The target was the Stage 0 sporulation protein A homolog from a Clostridiaceae bacterium, possibly a single domain of it: MENATVLSVIVVEDSQYFADLTVRILKRSGLKLKSRIVSTKSALLEALKEDRYDIILSDNVMPGFSALSALEIKNDMCSDIPFIIVSEDVSQKDLEEAFRNGCDSYVPKERITDLPKVVRQVLSASDHGM

The starting design was a 63-residue minibinder: SESVEEIFQRKAREFYEENLAYIREKAASGEITREQAREQIRELLRLMELMIKRFYEELAAAQ

Predicted complex (target, then binder):
Amino acid sequence: MENATVLSVIVVEDSQYFADLTVRILKRSGLKLKSRIVSTKSALLEALKEDRYDIILSDNVMPGFSALSALEIKNDMCSDIPFIIVSEDVSQKDLEEAFRNGCDSYVPKERITDLPKVVRQVLSASDHGM
Amino acid sequence: SESVEEIFQRKAREFYEENLAYIREKAASGEITREQAREQIRELLRLMELMIKRFYEELAAAQ
């Protein structure tokens, strides 16, 4: 499979370590990508106003900011962008609400090495033809 | 032949060693401070604990 297109990825994460790890794992799997790391609601809004992105990867719990809030912002601004929650703990209730509101998948952080497969599956399903 | 447990143990060790080396390289180059490196190593160790715990919980449930 030829992978000539560079994916534009937003990572919504307040841990510098996990943000860097996420990007590294995706790149080592053979994905060509450029990333923007944001950790606040205002930074996410600014990023989506400034550029177009192919996928959003979001932690669920950040100070004053949740994956559901990030999903609402995405749906208001760029409703077609795939959205994956990448988090340690998500209550069943929160996860069900996220899927009801257009979240495409969930990856537990202890399963972070599965993320490249999930990203490919989600992008394939959304038909992001280049 | 390698058991499911042996495969997991080998891959977990490789993941740990690779990520530890990466943190140390960033510290050696000055990209992060020694204190930042120590914090990132703590996050790596916590992640390893969660991965190991999840694997053995799933292994036990499959038996």

The site combined a helical surface, bearing the target's Tyr17, Asp20, Leu21, Arg24 and Arg28, with loops bearing Ser15, Glu88, Glu110 and Arg111. The binder's first helix lay mainly along the helical surface, its second reached the loops, and both touched target Tyr17.

All structures and outcomes were computed rather than measured, with each mutation's effect inferred from the predicted interface. Every trial began from the parent, the best design up to that point.

## Trial 1: position 23

Under I23A, predicted affinity for the target went down. Ile23, on the binder's first helix, had rested against target Tyr17, whereas alanine made no lasting contact. Binder Glu43 also lost its hydrogen bond to target Ser15, and binder Leu44 its contact with the tyrosine, suggesting that the larger side chain supported neighbouring interactions.

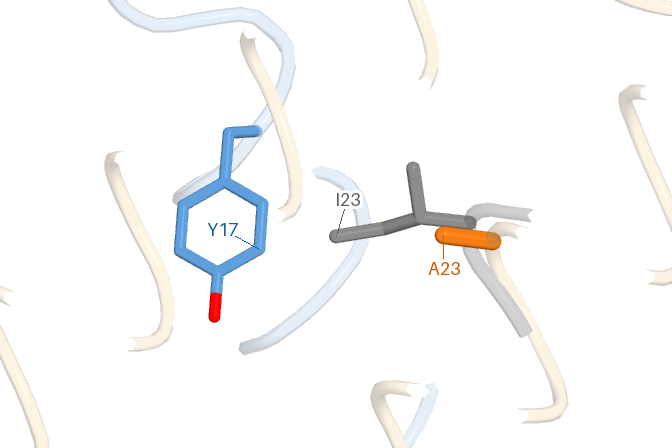
I23A beside target Tyr17, with the old side chain in gray, the new one in orange and the target in blue. The close-ups each come from a single predicted structure, whose polar contacts are dashed; the discussion ignores those that don't recur across predictions.

## Trial 2: positions 19, 43 and 50

The predicted outcome of N19W/E43T/L50H was a large loss of target engagement. Binder Asn19 and Glu43 had hydrogen-bonded to target Arg24 and Ser15 respectively, while binder Leu50 only grazed the loops. The variant could not be placed reliably, so losing those bonds was just one possible cause.

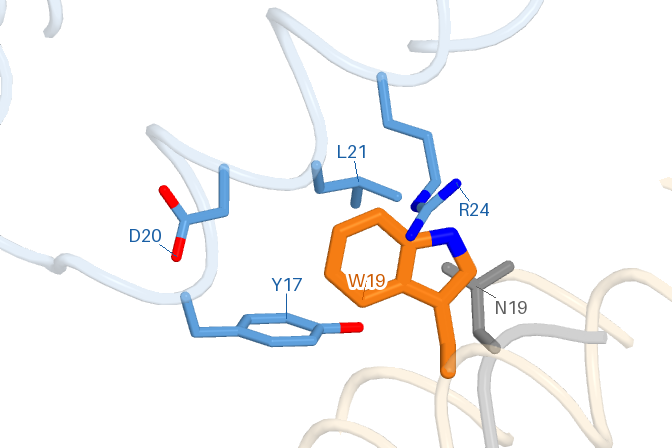
N19W with target Tyr17, Asp20, Leu21 and Arg24.

## Trial 3: position 18

Our model suggested that E18F severely hindered recognition of the target. Glu18, on the binder's first helix, had formed a salt bridge with target Arg28, which an uncharged ring cannot do. This mutation alone left the binding mode uncertain, implying that the charge pair mattered.

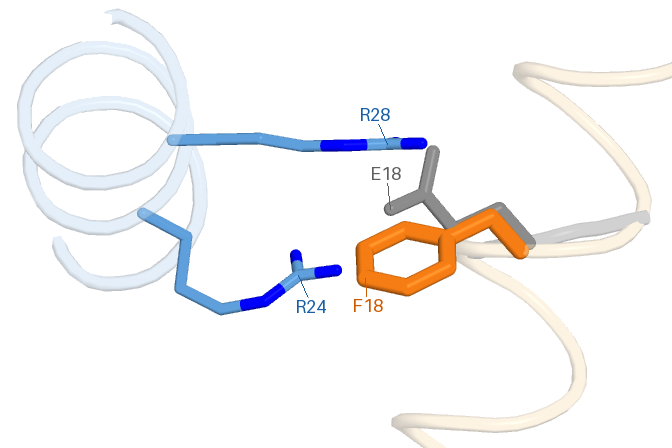
E18F with target Arg24 and Arg28.

## Trial 4: positions 18, 23 and 26

Under E18A/I23N/K26M, predicted affinity fell sharply. The binder's first helix gave up the charges that paired with target Arg28 and Asp20, along with the isoleucine against target Tyr17. No dependable complex emerged, and any of these losses could have contributed.

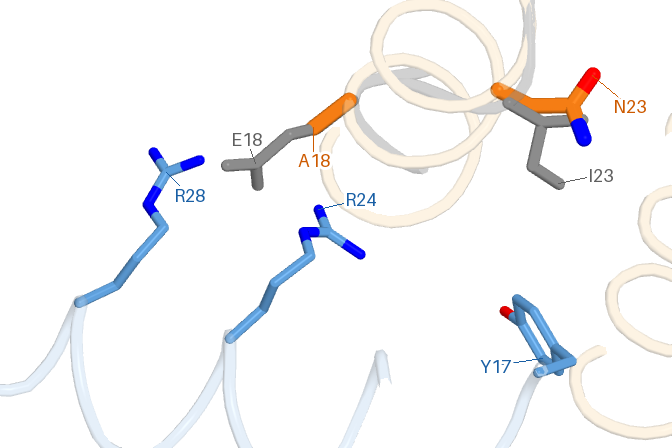
E18A and I23N, laid onto the parent's pose, with target Tyr17, Arg24 and Arg28.

## Trial 5: positions 22, 44 and 51

For Y22H/L44V/M51F, the outcome was a large loss of modelled engagement. Binder Tyr22, Leu44 and Met51 had lain against target Arg24, Tyr17 and Glu110 respectively. Reshaping all three may have spoiled the fit, but the variant's placement was too uncertain to show how.

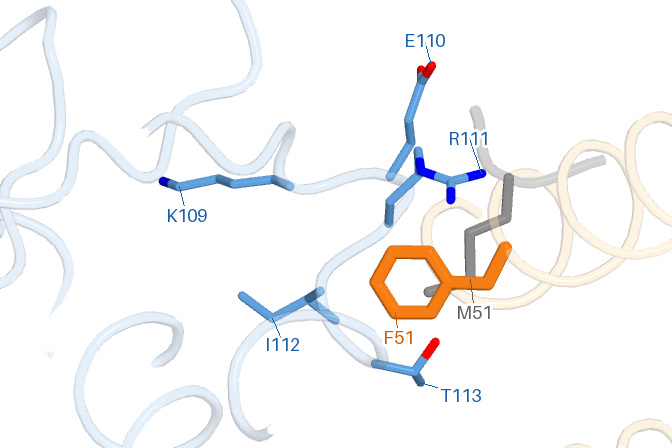
M51F beside target residues Lys109 to Thr113.

## Trial 6: positions 3, 22 and 44

Our model suggested that S3T/Y22F/L44K greatly hindered recognition. Ser3, in a binder loop, had no stable target contact, and position 22 stayed aromatic. Putting a charged lysine beside target Tyr17 was a plausible cause, though no reliable structure was available to support it.

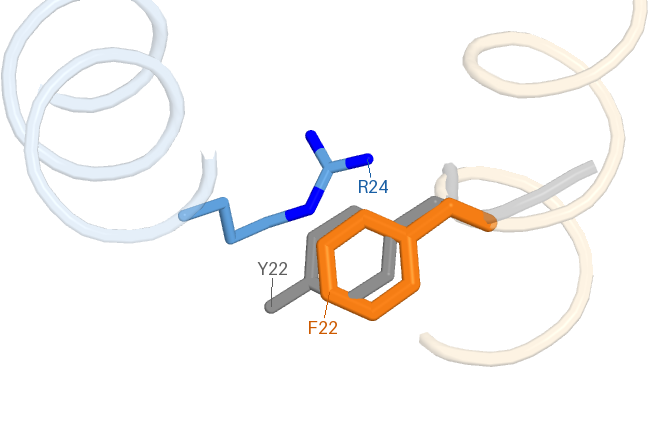
Y22F, laid onto the parent's pose, with target Arg24.

## Trial 7: position 44

Under L44N, predicted affinity went up, and the variant became the parent. Leu44, on the binder's second helix, had simply leaned on target Tyr17. Asparagine kept that contact and added a hydrogen bond, a reminder that tyrosine offers a polar hydroxyl as well as a ring. Binder Phe15 also reached target Ile112, and binder Leu47 met the tyrosine, suggesting that both helices sat more snugly.

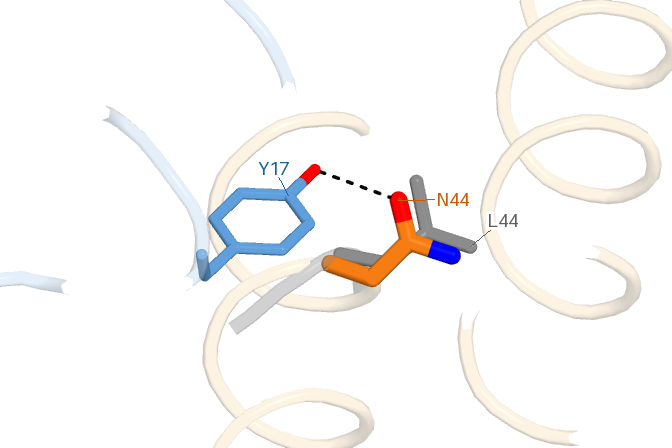
L44N with target Tyr17.

## Trial 8: position 44

The outcome of N44I was a large loss of predicted engagement. Isoleucine still touched target Tyr17, but its side chain could not hydrogen-bond. Binder Ile23 and Leu47 came away from that tyrosine, and binder Phe15 from target Ile112. The position appeared to prefer a small amide to a hydrocarbon, and Asn44 stayed.

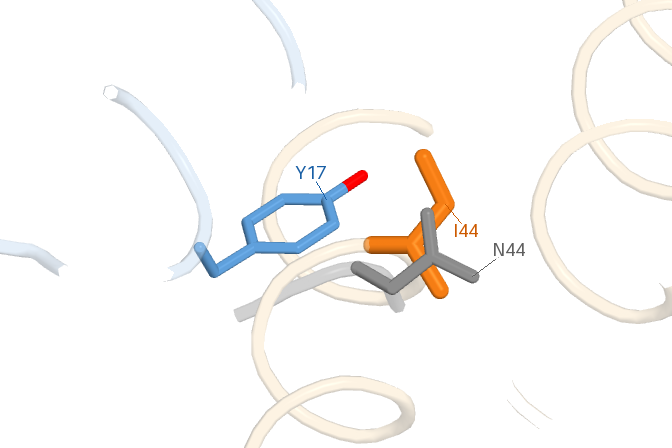
N44I with target Tyr17.

## Trial 9: positions 22, 34 and 50

Our model suggested that Y22F/R34P/L50M enhanced recognition, and all three mutations entered the parent. Binder Phe22 lay against target Arg24 as tyrosine had. On the binder's second helix, position 34 remained out of contact and position 50 still only brushed target Glu110. The contacts did not explain the gain, and no single mutation could be credited.

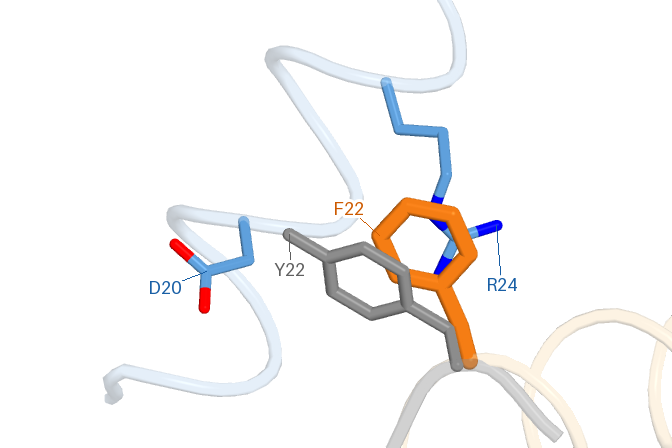
Y22F with target Asp20 and Arg24.

## Trial 10: positions 26, 35 and 36

Under K26L/E35A/Q36E, predicted affinity dropped. Binder Lys26 had formed a salt bridge with target Asp20, which leucine merely grazed. Binder position 35 made no lasting contact either way, and position 36 lost a faint one with target Gln16. The missing salt bridge seemed the likeliest cause.

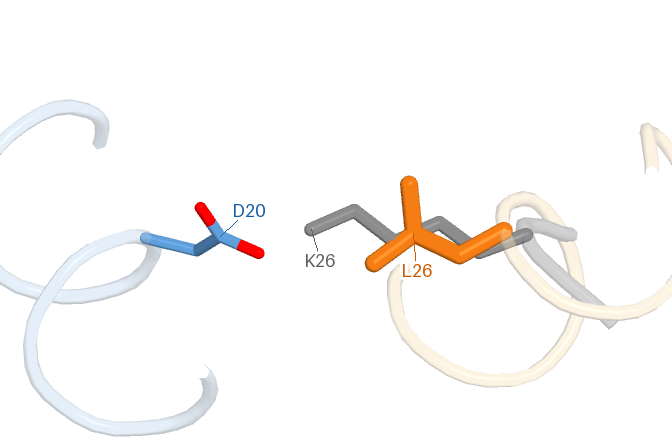
K26L with target Asp20.

## Trial 11: position 36

The outcome of Q36E alone was essentially no change in predicted engagement, and the parent was kept. Both side chains, on the binder's second helix, only skimmed target Gln16. This made Q36E an unlikely explanation for the preceding loss.

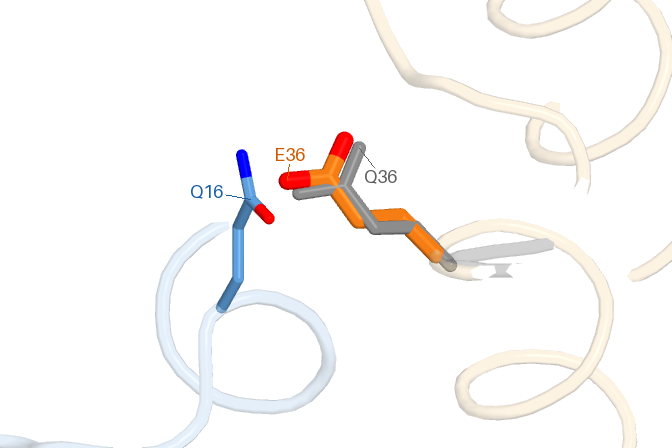
Q36E with target Gln16.

## Trial 12: position 19

Our model suggested that N19D hindered recognition. Locally the change looked attractive: binder Asp19 replaced a hydrogen bond to target Arg24 with a salt bridge, and also touched and hydrogen-bonded to target Tyr17. However, binder Asn44 lost its own bond to that tyrosine, and binder Phe15 left target Ile112. The new interactions may have displaced more useful ones.

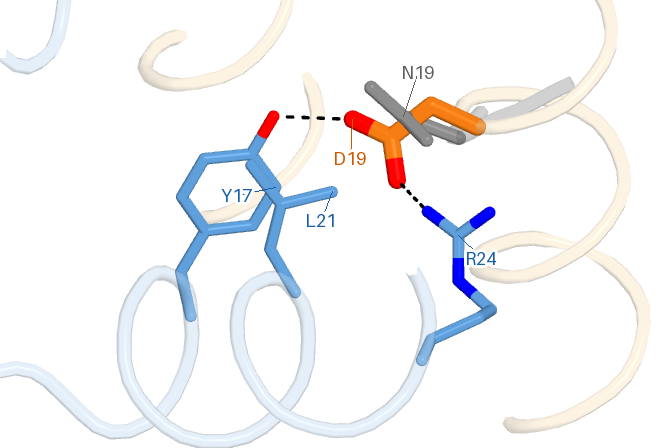
N19D with target Tyr17, Leu21 and Arg24.

## Trial 13: positions 18, 19 and 43

Under E18D/N19S/E43F, predicted affinity fell steeply. Binder Asp18 paired with target Arg24 and Arg28, and binder Phe22 and Glu25 gained contacts too. Against that, binder positions 19 and 43 lost their hydrogen bonds to target Arg24 and Ser15. Binder Phe43 lay on target Tyr17 and Phe18, while binder Leu47 lost both. The extra salt bridges apparently could not compensate for the rearrangement.

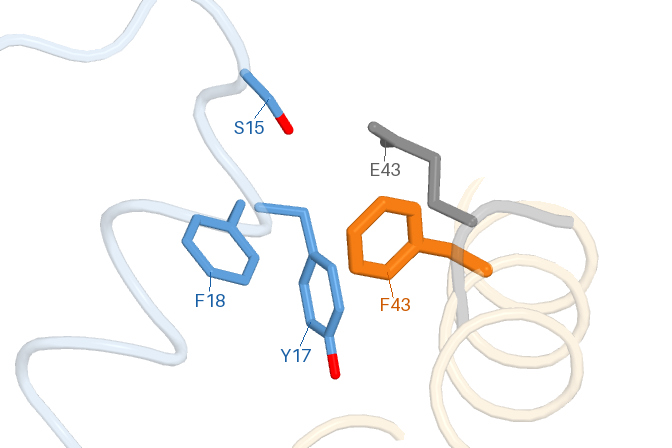
E43F with target Ser15, Tyr17 and Phe18.

## Trial 14: positions 35, 36 and 39

For E35A/Q36E/E39K, the outcome was no appreciable change in modelled engagement, so the parent stayed. Binder Glu36 settled against target Gln16, while positions 35 and 39 of the same helix remained uninvolved. Tolerance of E35A and Q36E here pointed further toward K26L as the problem in trial 10.

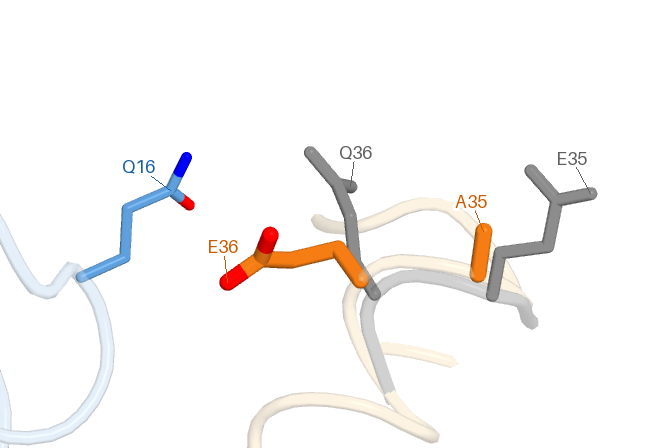
Q36E and E35A with target Gln16.

## Trial 15: positions 40, 43 and 47

Our model suggested that Q40K/E43Q/L47Y strongly hindered recognition. All three original residues, on the binder's second helix, had touched target Tyr17, with Glu43 also bonding to target Ser15 and Leu47 meeting target Phe18. Altered charge or added bulk may have disrupted this cluster, but no trustworthy arrangement was predicted.

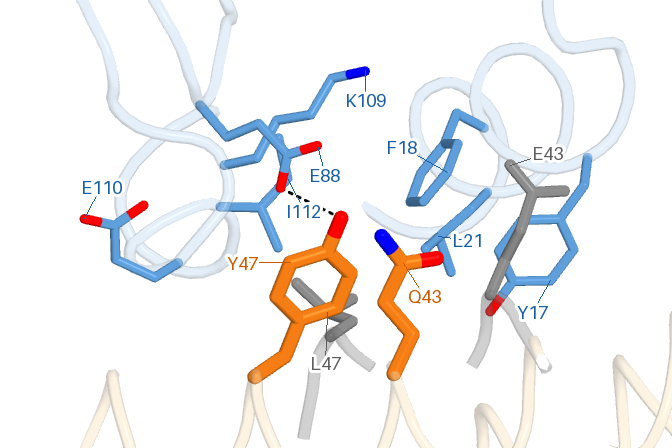
L47Y and E43Q with nearby target residues, including Tyr17, Phe18 and Glu88.

## Trial 16: positions 19, 23 and 51

Under N19Q/I23W/M51L, predicted affinity went down markedly. Binder Asn19, Ile23 and Met51 had met target Arg24, Tyr17 and Glu110 respectively. Tryptophan may have been too large where alanine had seemed too small, although simultaneous mutations and an unresolved binding mode left that open.

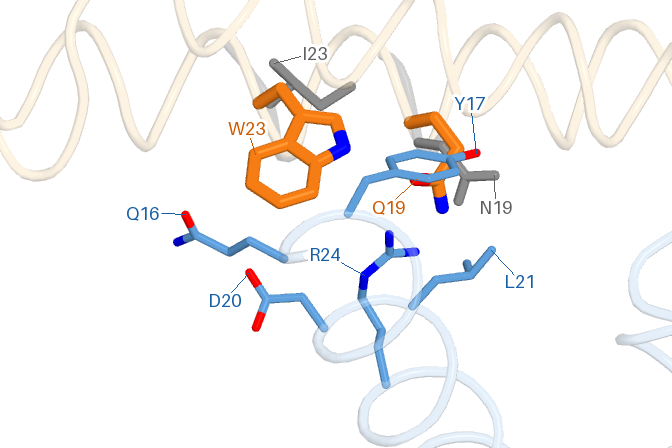
N19Q and I23W, laid onto the parent's pose, with target residues including Tyr17 and Arg24.

## Trial 17: position 27

The outcome of A27L was no real change in predicted engagement, and it was not retained. Neither side chain at this position on the binder's first helix held a contact with the target, so the added hydrophobic surface presumably had nothing to meet.

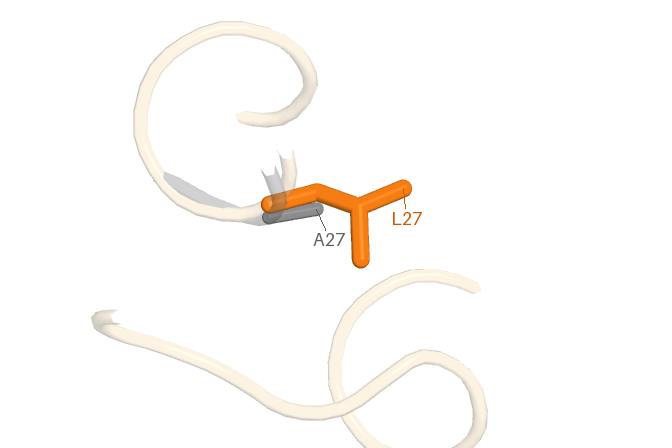
A27L, with no target residue close enough to be drawn.

## The final design

The best design came from trial 9 and carried Y22F/R34P/L44N/L50M. It was predicted to bind far better than the starting design, and its interface was modelled with confidence.

Its sequence was: SESVEEIFQRKAREFYEENLAFIREKAASGEITPEQAREQIRENLRLMEMMIKRFYEELAAAQ

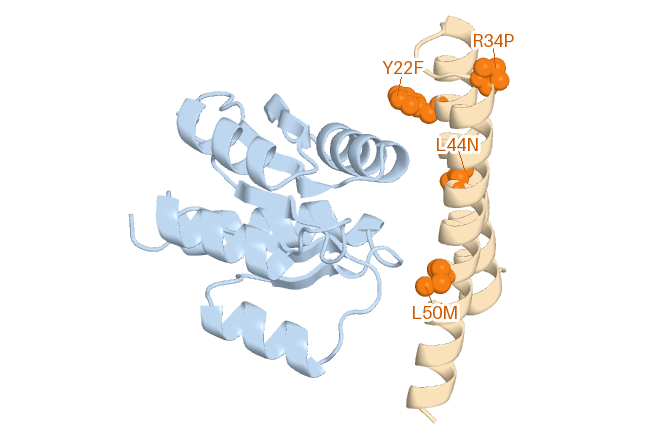
The final complex, with the target in pale blue, the binder in pale orange and side chains that differ from the start as orange spheres.

## What the target wanted

The predictions favored surrounding target Tyr17 with mixed chemistry: medium-sized hydrophobic side chains at binder Ile23 and Leu47, and polar ones at Gln40, Glu43 and Asn44. The evidence was clearest at position 44, where hydrogen-bonding asparagine beat both leucine and isoleucine.

On the binder's first helix, they favored Glu18 opposite target Arg28, neutral Asn19 and aromatic Phe22 against target Arg24, and probably Lys26 opposite target Asp20. Binder Phe15 covered target Leu21, Ile25, Ile112 and Thr113. On the second helix, binder Arg46, Arg54 and Glu58 paired with target Glu88, Glu110 and Arg111 respectively, though neither they nor Phe15 were varied. Binder Met51 lay against target Glu110.

Binder positions 27, 35, 36 and 39 tolerated the changes tried, without benefit. The predictions argued against shrinking Ile23 to alanine, replacing Glu18 with an aromatic ring, making position 19 acidic or position 44 hydrophobic, and gaining new contacts at the expense of those already surrounding target Tyr17.